Designing a minibinder for a bacterial ABC transporter ATPase

The target is the ATPase component of an ABC-type antimicrobial peptide transport system from Bacteria.

Target sequence: MSTAVATPGVAEVPPGAEPVLETENLVKVYGRGASRFDALKGITLQIQRGESLAVVGKSGSGKSTLMHLLALLDQPSAGVVAMDGRPVSQLKAAEISQLRNERFGFVFQQFFLNPNQTVLENTVLPLKIAGVGRAERTRRGMAVLERLELADKAKNKATDLSGGQKQRVCIARALVNNPTVLFADEPTGNLDSATSAAVEDILFGLHRDEGITLVVVTHDDDLAAKCDRRVELQDGVVIADERVGTERDGARA
Starting binder, 65 residues: MTAIEKLIRMLENGDYGELRYIVYRFLPNRIVPKFIHSSDEELRSKMLKAYEENPEEFEKVFKRL

Computed backbone of the complex, before any changes:
Amino acid sequence: MSTAVATPGVAEVPPGAEPVLETENLVKVYGRGASRFDALKGITLQIQRGESLAVVGKSGSGKSTLMHLLALLDQPSAGVVAMDGRPVSQLKAAEISQLRNERFGFVFQQFFLNPNQTVLENTVLPLKIAGVGRAERTRRGMAVLERLELADKAKNKATDLSGGQKQRVCIARALVNNPTVLFADEPTGNLDSATSAAVEDILFGLHRDEGITLVVVTHDDDLAAKCDRRVELQDGVVIADERVGTERDGARA
Amino acid sequence: MTAIEKLIRMLENGDYGELRYIVYRFLPNRIVPKFIHSSDEELRSKMLKAYEENPEEFEKVFKRL
């Protein structure tokens, strides 16, 4: 009878490294009958605290579905999502909502801004829904806008902004609740390449300087290459899971 | 204003981007998928139906807007 064999030369796991998010055999099915679509076919992965992870794949690979399940925006059809070691199936709806509001920030491909509200009012929406009073949410909103070099635009309406500035407001809104995990779904997909690079510098600066866990869904290989780790999906299955720049990089013959 | 009145006002104002953000971000994930594929034209009827089926969940969020 064989015992488990440790792989020689594997880097030691840092002390106290606990996954912030985990999945076990995660399945997601949409539709029924002839319209049935198996978006995820059994995903098992772990996301470490303070890690930047790119989830890559072609349209229809399941990458956005995986992000929605990890971010607790949708329910799996089967399998487990766990946060800090606790399966979310054990949480009440109110506990899930509180977890998302307190622990997660979101940057979607679409801005989802109210064009008739100011930059500050858009930025502080998560705090307003959390019941934070006006003086405190203004203070926290202005602080995050200053970090993103938008404080001088705080009273402007969202319609006054460029696409890059709109995305920086979306990042500010994602940060205003001091999240531990930031989810970004194609965060520069609506931007030209120069503006994209500037927004990406902001995201990865936050990750590097503040230790936020970053989960990026993208089809952009250059964006993915900026993350610590790359998970590739194809047809609802993980086909690669690699640290960026490891010896398994095929460019090194 | 009540939560239903705020919801109706946002629908009447065409605040669909903000409404989608609120639904995706703050409502329970058993409700959220009902809107993922909705057009803006469909949003009013689907949102009002979801409110009727889940009034307490909407009240928790919309009362603070």

The structures and binding outcomes below are all computed predictions; nothing here has been measured in the laboratory.

1. Is it correct to say that the variant with F to V at position 26, L to D at 27, I to V at 36 and E to K at 57 outperforms the starting design in binding the target? In the binder, F26 packs against target N101, P126 and I129, and the backbone of L27 hydrogen-bonds to target R100. I36 only grazes target D74, and E57 has no lasting contact.
Result: Incorrect; it is predicted to underperform. The model does not place the new side chains reliably, so there are no contacts to compare. Less hydrophobic surface at 26 and a charge at 27 may both hurt, but the four substitutions cannot be separated. The starting design stays the working design.

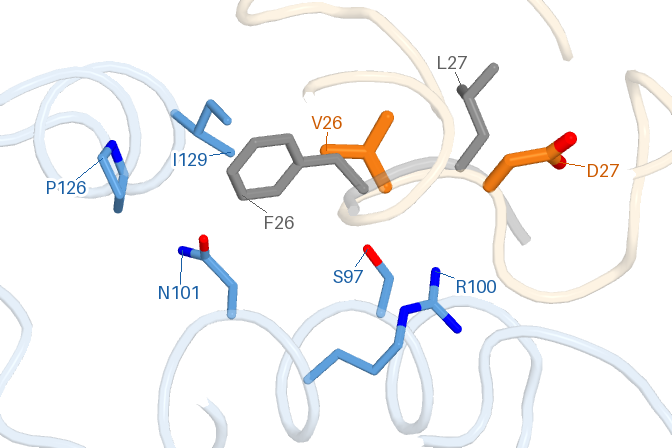
Binder substitutions F26V and L27D near target S97, R100, N101, P126 and I129, with the old side chain in gray, the new one in orange and the target's residues in blue. In every panel, a dashed line is a polar contact in that particular model; the text goes by what most predictions agree on, which may be fewer bonds.

2. Characterise the joint effect of D to I at position 15, E to I at 18, Y to T at 24 and R to L at 25 on binding to the target. Binder D15 grazes target N114, while E18 hydrogen-bonds to N114 and packs against N114 and L125. Y24 lies against target F112. R25 hydrogen-bonds through its side chain to the backbone of target R100, N101 and F104, and packs against F106.
Result: Unfavourable; binding is predicted to suffer. Again the new side chains have no dependable placement. Isoleucine and leucine cannot make the side-chain hydrogen bonds of E18 and R25, a likely cost, though no single substitution can be blamed. The working design is unchanged.

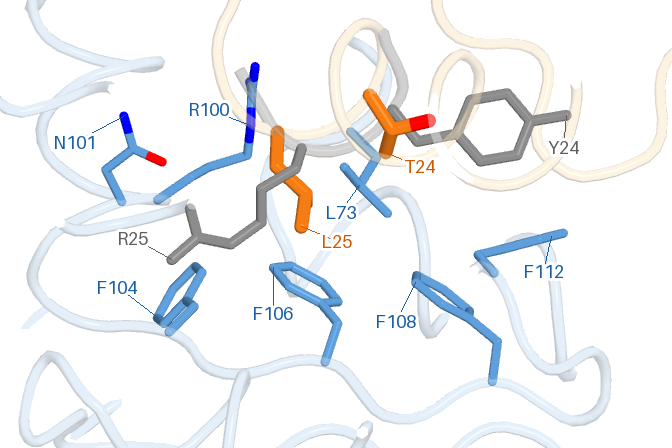
Binder substitutions R25L and Y24T beside target L73, R100, N101, F104, F106, F108 and F112.

3. What happens to binding in the R to Y variant at position 64? Near the end of the binder, R64 packs against target I129, A130 and G131, and its side chain hydrogen-bonds to the backbone of I129 and A130.
Result: It likely goes up. Y64 lies against I129 and G131 without those hydrogen bonds, and the backbone hydrogen bond from neighbouring L65 to target K128 also disappears. Aromatic surface against I129 may be worth more here than the lost polar contacts. Y64 is carried forward in the new working design.

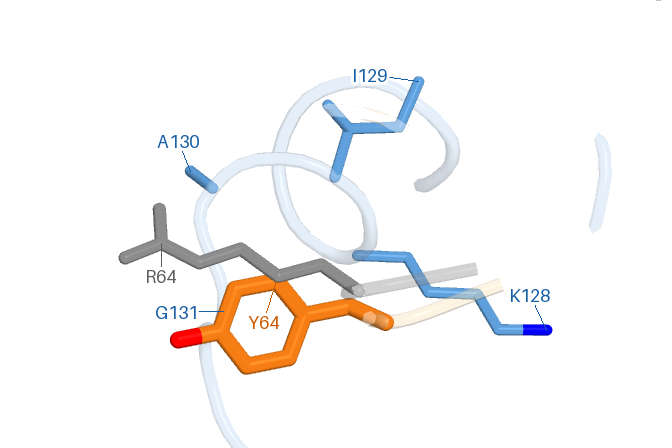
Binder substitution R64Y near target K128, I129, A130 and G131.

4. Is it correct to say that the Y to F variant at position 21 outperforms the working design in binding the target? Binder Y21, on helix 2, touches target F108, L125, P126 and R173.
Result: Incorrect; it is predicted to underperform. F21 still meets F108, L125 and R173, trades P126 for F112, and V32 of the binder gains contact with target L73. The substitution removes only a hydroxyl, and the contacts do not explain why that matters. Y21 stays.

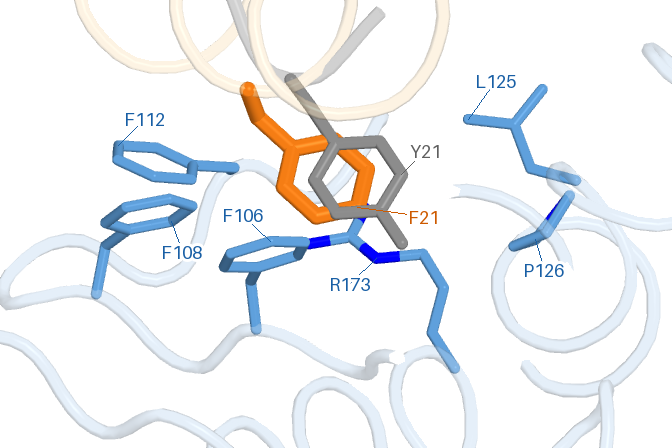
Binder substitution Y21F beside target F106, F108, F112, L125, P126 and R173.

5. Characterise the effect of Y to K at position 64 on binding to the target. In the working design, binder Y64 rests against target I129 and G131.
Result: Unfavourable; binding is predicted to suffer. K64 keeps I129 but loses G131. A charged, flexible chain probably suits this largely nonpolar spot less well than an aromatic ring. Y64 is retained.

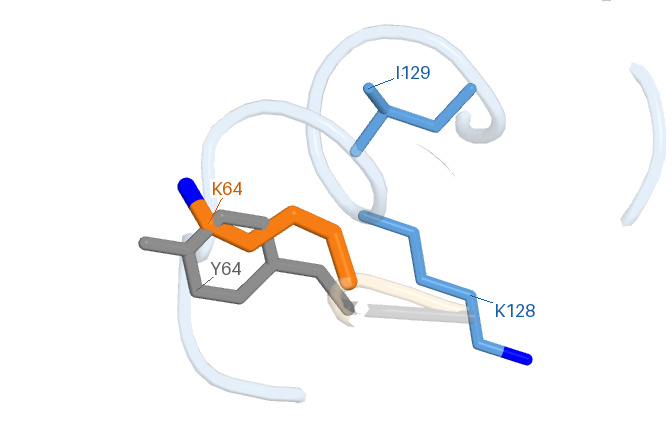
Binder substitution Y64K near target K128 and I129, with the old binder laid onto the new pose.

6. What happens to binding in the L to F variant at position 65? L65, the binder's last residue, packs against target I129.
Result: It likely goes down, and by a large margin. F65 reaches both L125 and I129, yet other binder residues lose ground: E18 leaves L125, Y21 leaves F108 and V61 leaves I129. The bulkier ring may be crowding its neighbours. L65 stays.

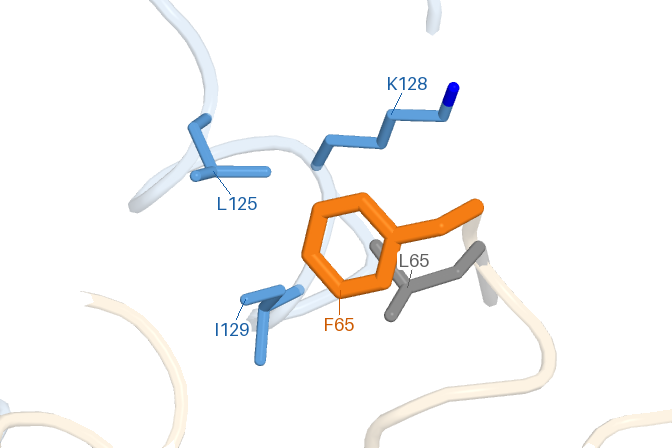
Binder substitution L65F near target L125, K128 and I129.

7. Is it correct to say that the R to T variant at position 30 outperforms the working design in binding the target? Binder R30 sits in a loop and makes no lasting contact with the target.
Result: Incorrect; predicted performance is on par. T30 merely brushes target Q75. With so little contact before or after, a neutral outcome is unsurprising. The working design keeps R30.

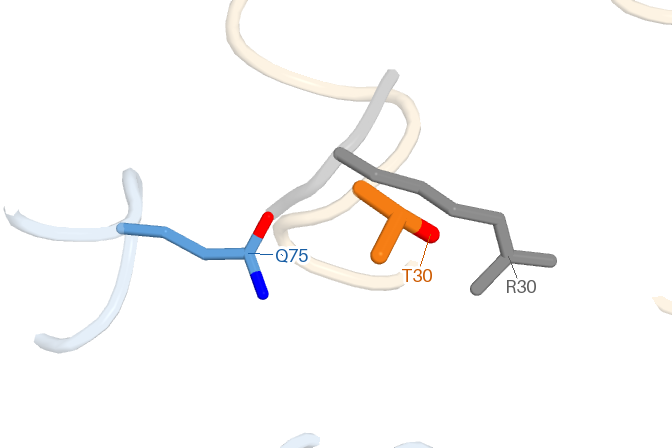
Binder substitution R30T near target Q75.

8. Characterise the effect of Y to H at position 24 on binding to the target. Binder Y24 packs against target F108 and F112.
Result: Favourable; binding is predicted to improve greatly. H24 keeps both phenylalanines. Elsewhere, binder N29 gains a hydrogen bond to target D74, and K34 gains contact with target H68. Histidine is smaller than tyrosine but still aromatic, which may let it stay on the phenylalanines while the surroundings settle better. H24 joins Y64 in the new working design.

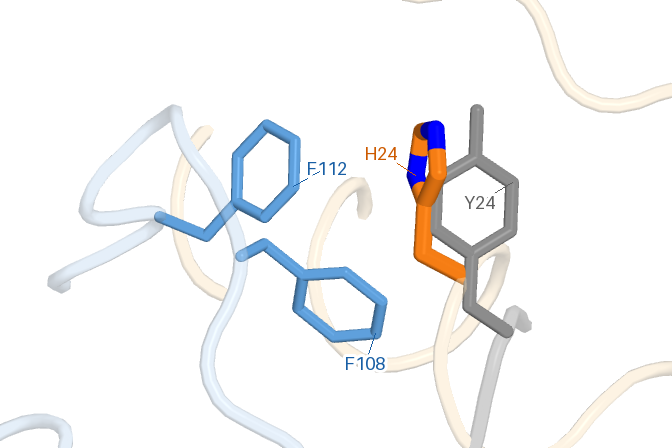
Binder substitution Y24H beside target F108 and F112.

9. What happens to binding in the E to Y variant at position 18? Binder E18 hydrogen-bonds to target N114 and packs against N114 and L125.
Result: It likely goes down, and far. The binder shifts in the model. Y18 lies against F112, L113 and N114, but its hydrogen bond to N114 is gone, and so are D15's contacts with N114 and Y21's with P126. New contacts from R25 to N101 and from F26 to L125 do not appear to compensate. Tyrosine is bulkier and lacks glutamate's charge, a plausible cause. E18 stays.

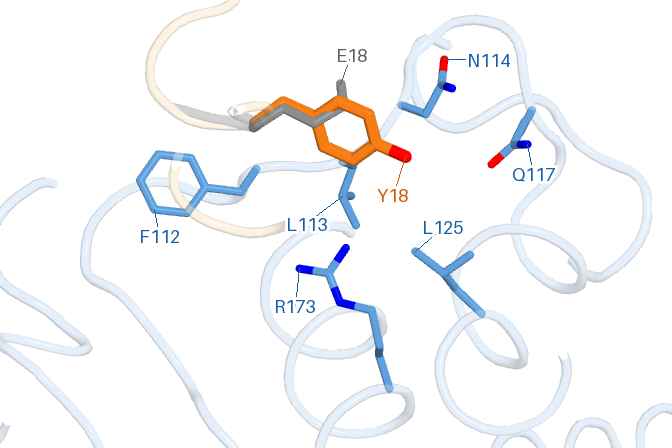
Binder substitution E18Y near target F112, L113, N114, Q117, L125 and R173, with the old binder laid onto the new pose.

10. Is it correct to say that the N to Q variant at position 29 outperforms the working design in binding the target? Binder N29 shares a backbone-to-backbone hydrogen bond with target L73, and it also hydrogen-bonds to and packs against D74.
Result: Incorrect; it is predicted to fall far short. Q29 keeps the backbone bond and touches D74, but its hydrogen bond now goes to H68. Binder K34 loses H68, and R25 loses its hydrogen bond to the backbone of N101. The longer side chain probably disturbs a well-fitted arrangement. N29 stays.

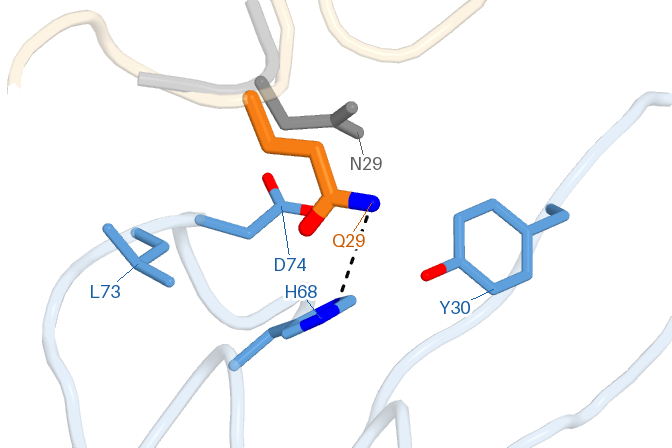
Binder substitution N29Q near target Y30, H68, L73 and D74.

11. Characterise the joint effect of R to Y at position 20, Y to F at 21, H to F at 24 and S to E at 45 on binding to the target. Binder R20 packs against target F112, Y21 against F108, F112, L125, P126 and R173, and H24 against F108 and F112. S45 has no lasting contact.
Result: Unfavourable; binding is predicted to suffer badly. The model gives no trustworthy position for the new side chains. Y to F at 21 is also unfavourable alone, but the other contributions remain unknown. The working design is unchanged.

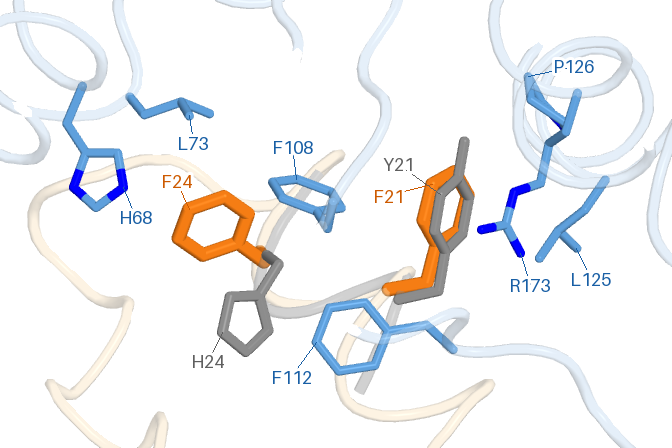
Binder substitutions Y21F and H24F beside target H68, L73, F108, F112, L125, P126 and R173.

12. What happens to binding in the D to E variant at position 15? Binder D15 hydrogen-bonds to target N114 and packs against it.
Result: It likely stays put. E15 still packs against N114, though the hydrogen bond is no longer seen. The two residues carry the same charge and differ only slightly in length, which fits a neutral outcome. The working design keeps D15.

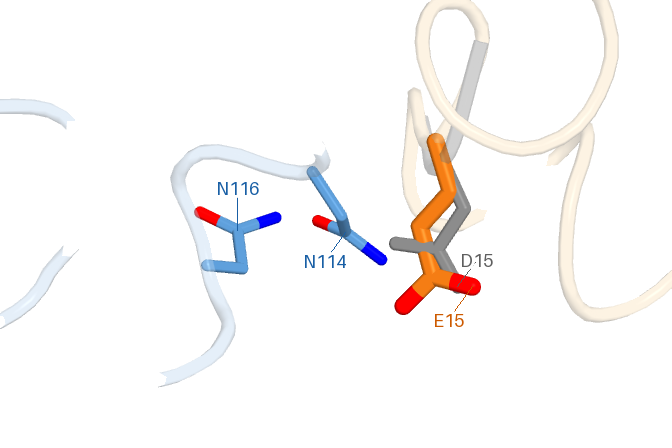
Binder substitution D15E near target N114 and N116.

13. Is it correct to say that the R to Q variant at position 25 outperforms the working design in binding the target? Binder R25 packs against target F106, and its side chain hydrogen-bonds to the backbone of N101 and F104. It also sits close to R100, which has the same charge.
Result: Incorrect; it is predicted to underperform. Q25 keeps F106 and F104, and hydrogen-bonds to R100 through both its backbone and its side chain. I22 and H24 gain contacts, but Y21 loses F108 and F112, and N29 loses its backbone bond with L73. Easing the charge clash may not repay those losses. R25 stays.

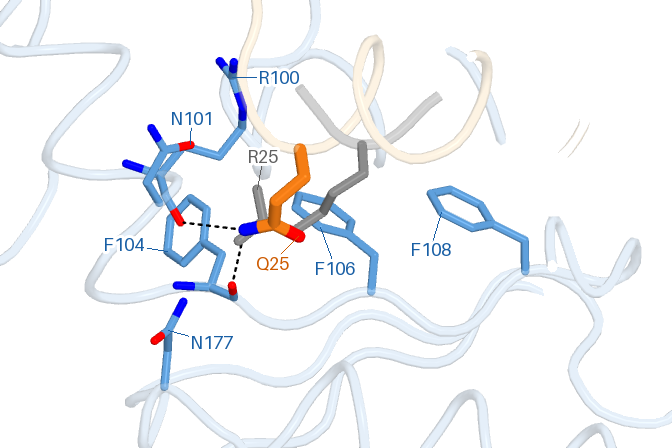
Binder substitution R25Q near target R100, N101, F104, F106, F108 and N177.

14. Characterise the effect of K to N at position 34 on binding to the target. Binder K34, on helix 3, packs against target H68.
Result: Unfavourable; binding is predicted to suffer badly. N34 makes no lasting contact, and binder N29 swaps its hydrogen bond to D74 for one to H68. Asparagine is probably too short to replace lysine here. K34 stays.

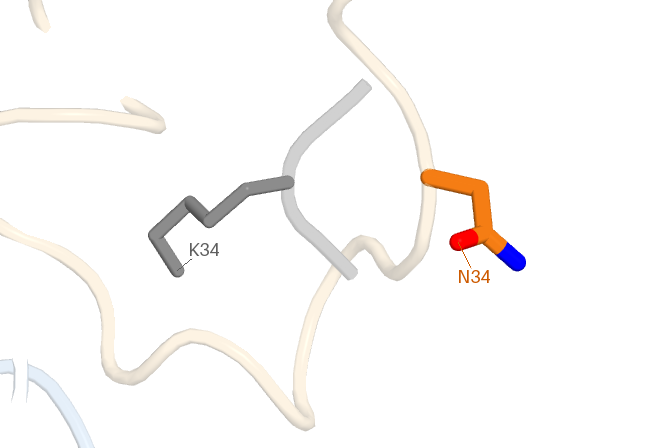
Binder substitution K34N, with the old binder laid onto the new pose and no target residue close enough to be drawn.

15. What happens to binding in the variant with R to Y at position 20, R to N at 25, L to A at 27 and K to E at 60? Binder R20 packs against target F112. R25 packs against F106 and hydrogen-bonds to the backbone of N101 and F104, near the like-charged R100. L27 and K60 only skim target L73 and A94.
Result: It likely goes down, by a wide margin. No reliable contacts are available for the new side chains. The shorter N25 may reach less of the target than arginine does, but the group cannot be untangled. The working design is unchanged.

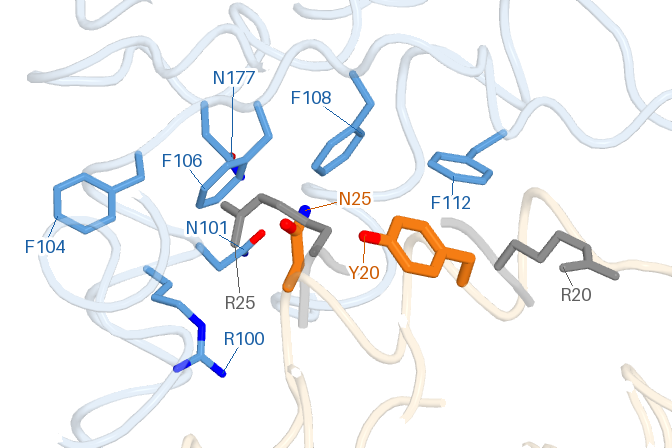
Binder substitutions R25N and R20Y near target R100, N101, F104, F106, F108, F112 and N177.

16. Is it correct to say that the variant with R to K at position 20, R to M at 25, S to L at 38 and Y to K at 64 outperforms the working design in binding the target? Binder R20 packs against target F112, R25 makes the contacts just described, S38 touches nothing lasting, and Y64 packs against A130 and G131.
Result: Incorrect; it is predicted to underperform. K20 holds F112, and L38 remains idle. M25 keeps F106 and gains a backbone hydrogen bond to R100, but its side chain cannot hydrogen-bond to N101 and F104 as arginine does. K64 touches only I129, N29 loses its hydrogen bonds to L73 and D74, and K34 loses H68. Y to K at 64 is unfavourable alone too, so it may contribute. The working design is unchanged.

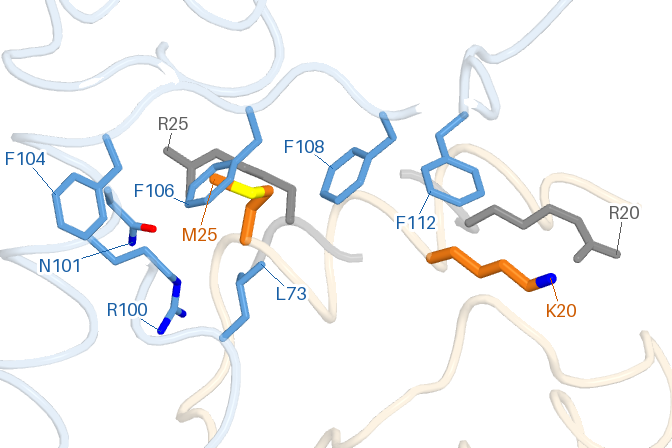
Binder substitutions R25M and R20K near target L73, R100, N101, F104, F106, F108 and F112.

17. Characterise the joint effect of D to E at position 15, R to Q at 25, N to M at 29 and I to F at 36 on binding to the target. Binder D15 and R25 have the contacts already described. N29 hydrogen-bonds to target L73 and D74, and I36 packs against Q110.
Result: Favourable; binding is predicted to improve. E15 hydrogen-bonds to N114 and N116. Q25 holds R100, F104 and F106. M29 gives up hydrogen bonds but packs against L72, D74, Q75 and I96, while F36 covers H68, L73 and D74. The added hydrophobic contact at 29 and 36 may help, but neither substitution is tested alone; E15 alone is neutral and Q25 alone unfavourable. All four are carried forward with H24 and Y64.

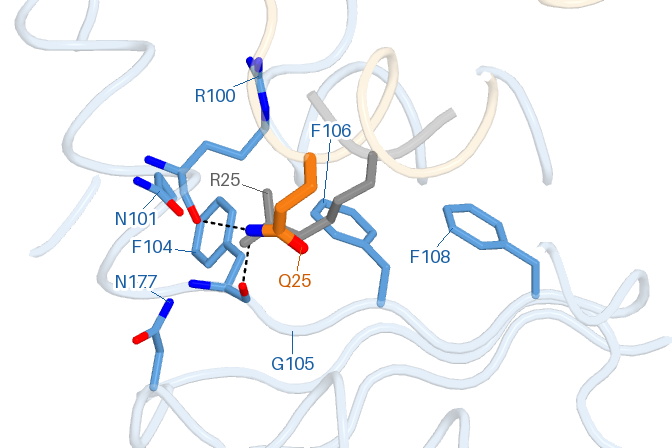
Binder substitution R25Q near target R100, N101, F104, G105, F106, F108 and N177.

18. What happens to binding in the variant with Q to R at position 25, M to N at 29, F to I at 36 and Y to R at 64? These binder residues have the contacts just described, and Y64 packs against target A130 and G131.
Result: It likely goes down, and far. R25 regains N101, but N29 touches only D74 and I36 barely reaches H68. R64 packs against I129 and G131 and hydrogen-bonds to the backbone of A130. The loss of hydrophobic contact at 29 and 36 is a likely factor, though the four changes act together. The working design stands.

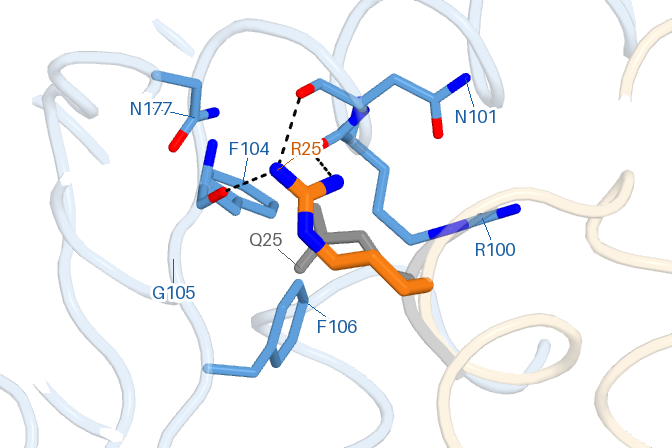
Binder substitution Q25R near target R100, N101, F104, G105, F106 and N177.

The best design overall is therefore the one from variant 17, with E15, H24, Q25, M29, F36 and Y64. It is predicted to bind far better than the starting design.

Final binder sequence: MTAIEKLIRMLENGEYGELRYIVHQFLPMRIVPKFFHSSDEELRSKMLKAYEENPEEFEKVFKYL

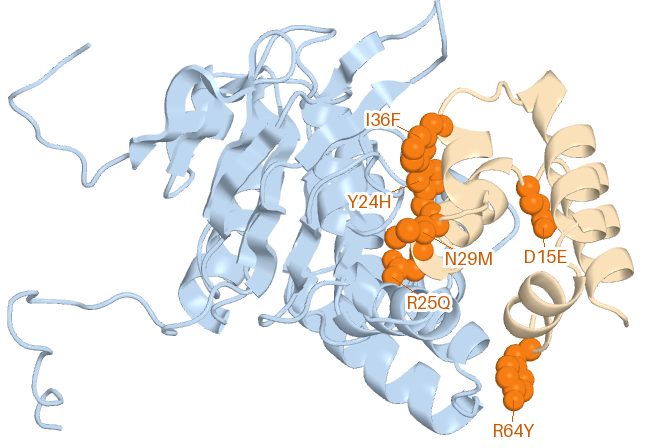
The whole final complex, with the target in pale blue, the binder in pale orange and the side chains that differ from the start as orange spheres.

What this target wants from a binder

The predictions favor a mostly hydrophobic and aromatic face with a few well-placed polar groups. Helix 2 of the binder carries much of it. Position 21 favors tyrosine over phenylalanine, and 24 favors histidine over tyrosine beside target F108 and F112. Position 18 favors glutamate, which hydrogen-bonds to N114; at 15, aspartate and glutamate serve equally well when compared alone.

At the binder's end, a tyrosine at 64 and a leucine at 65 suit the area around I129. Lysine at 64 and phenylalanine at 65 are best avoided.

Around target H68, L73 and D74, methionine at 29 with phenylalanine at 36 looks promising, but only as part of a group. Glutamine at 29 looks poor, and lysine at 34 is worth keeping, at least when 29 is asparagine.

Position 25 depends on its surroundings: arginine beats glutamine in the single comparison, yet glutamine belongs to the best design. Either can hydrogen-bond to the target's backbone near F104; leucine, asparagine and methionine appear only in groups that lose. Position 30 seems free to vary.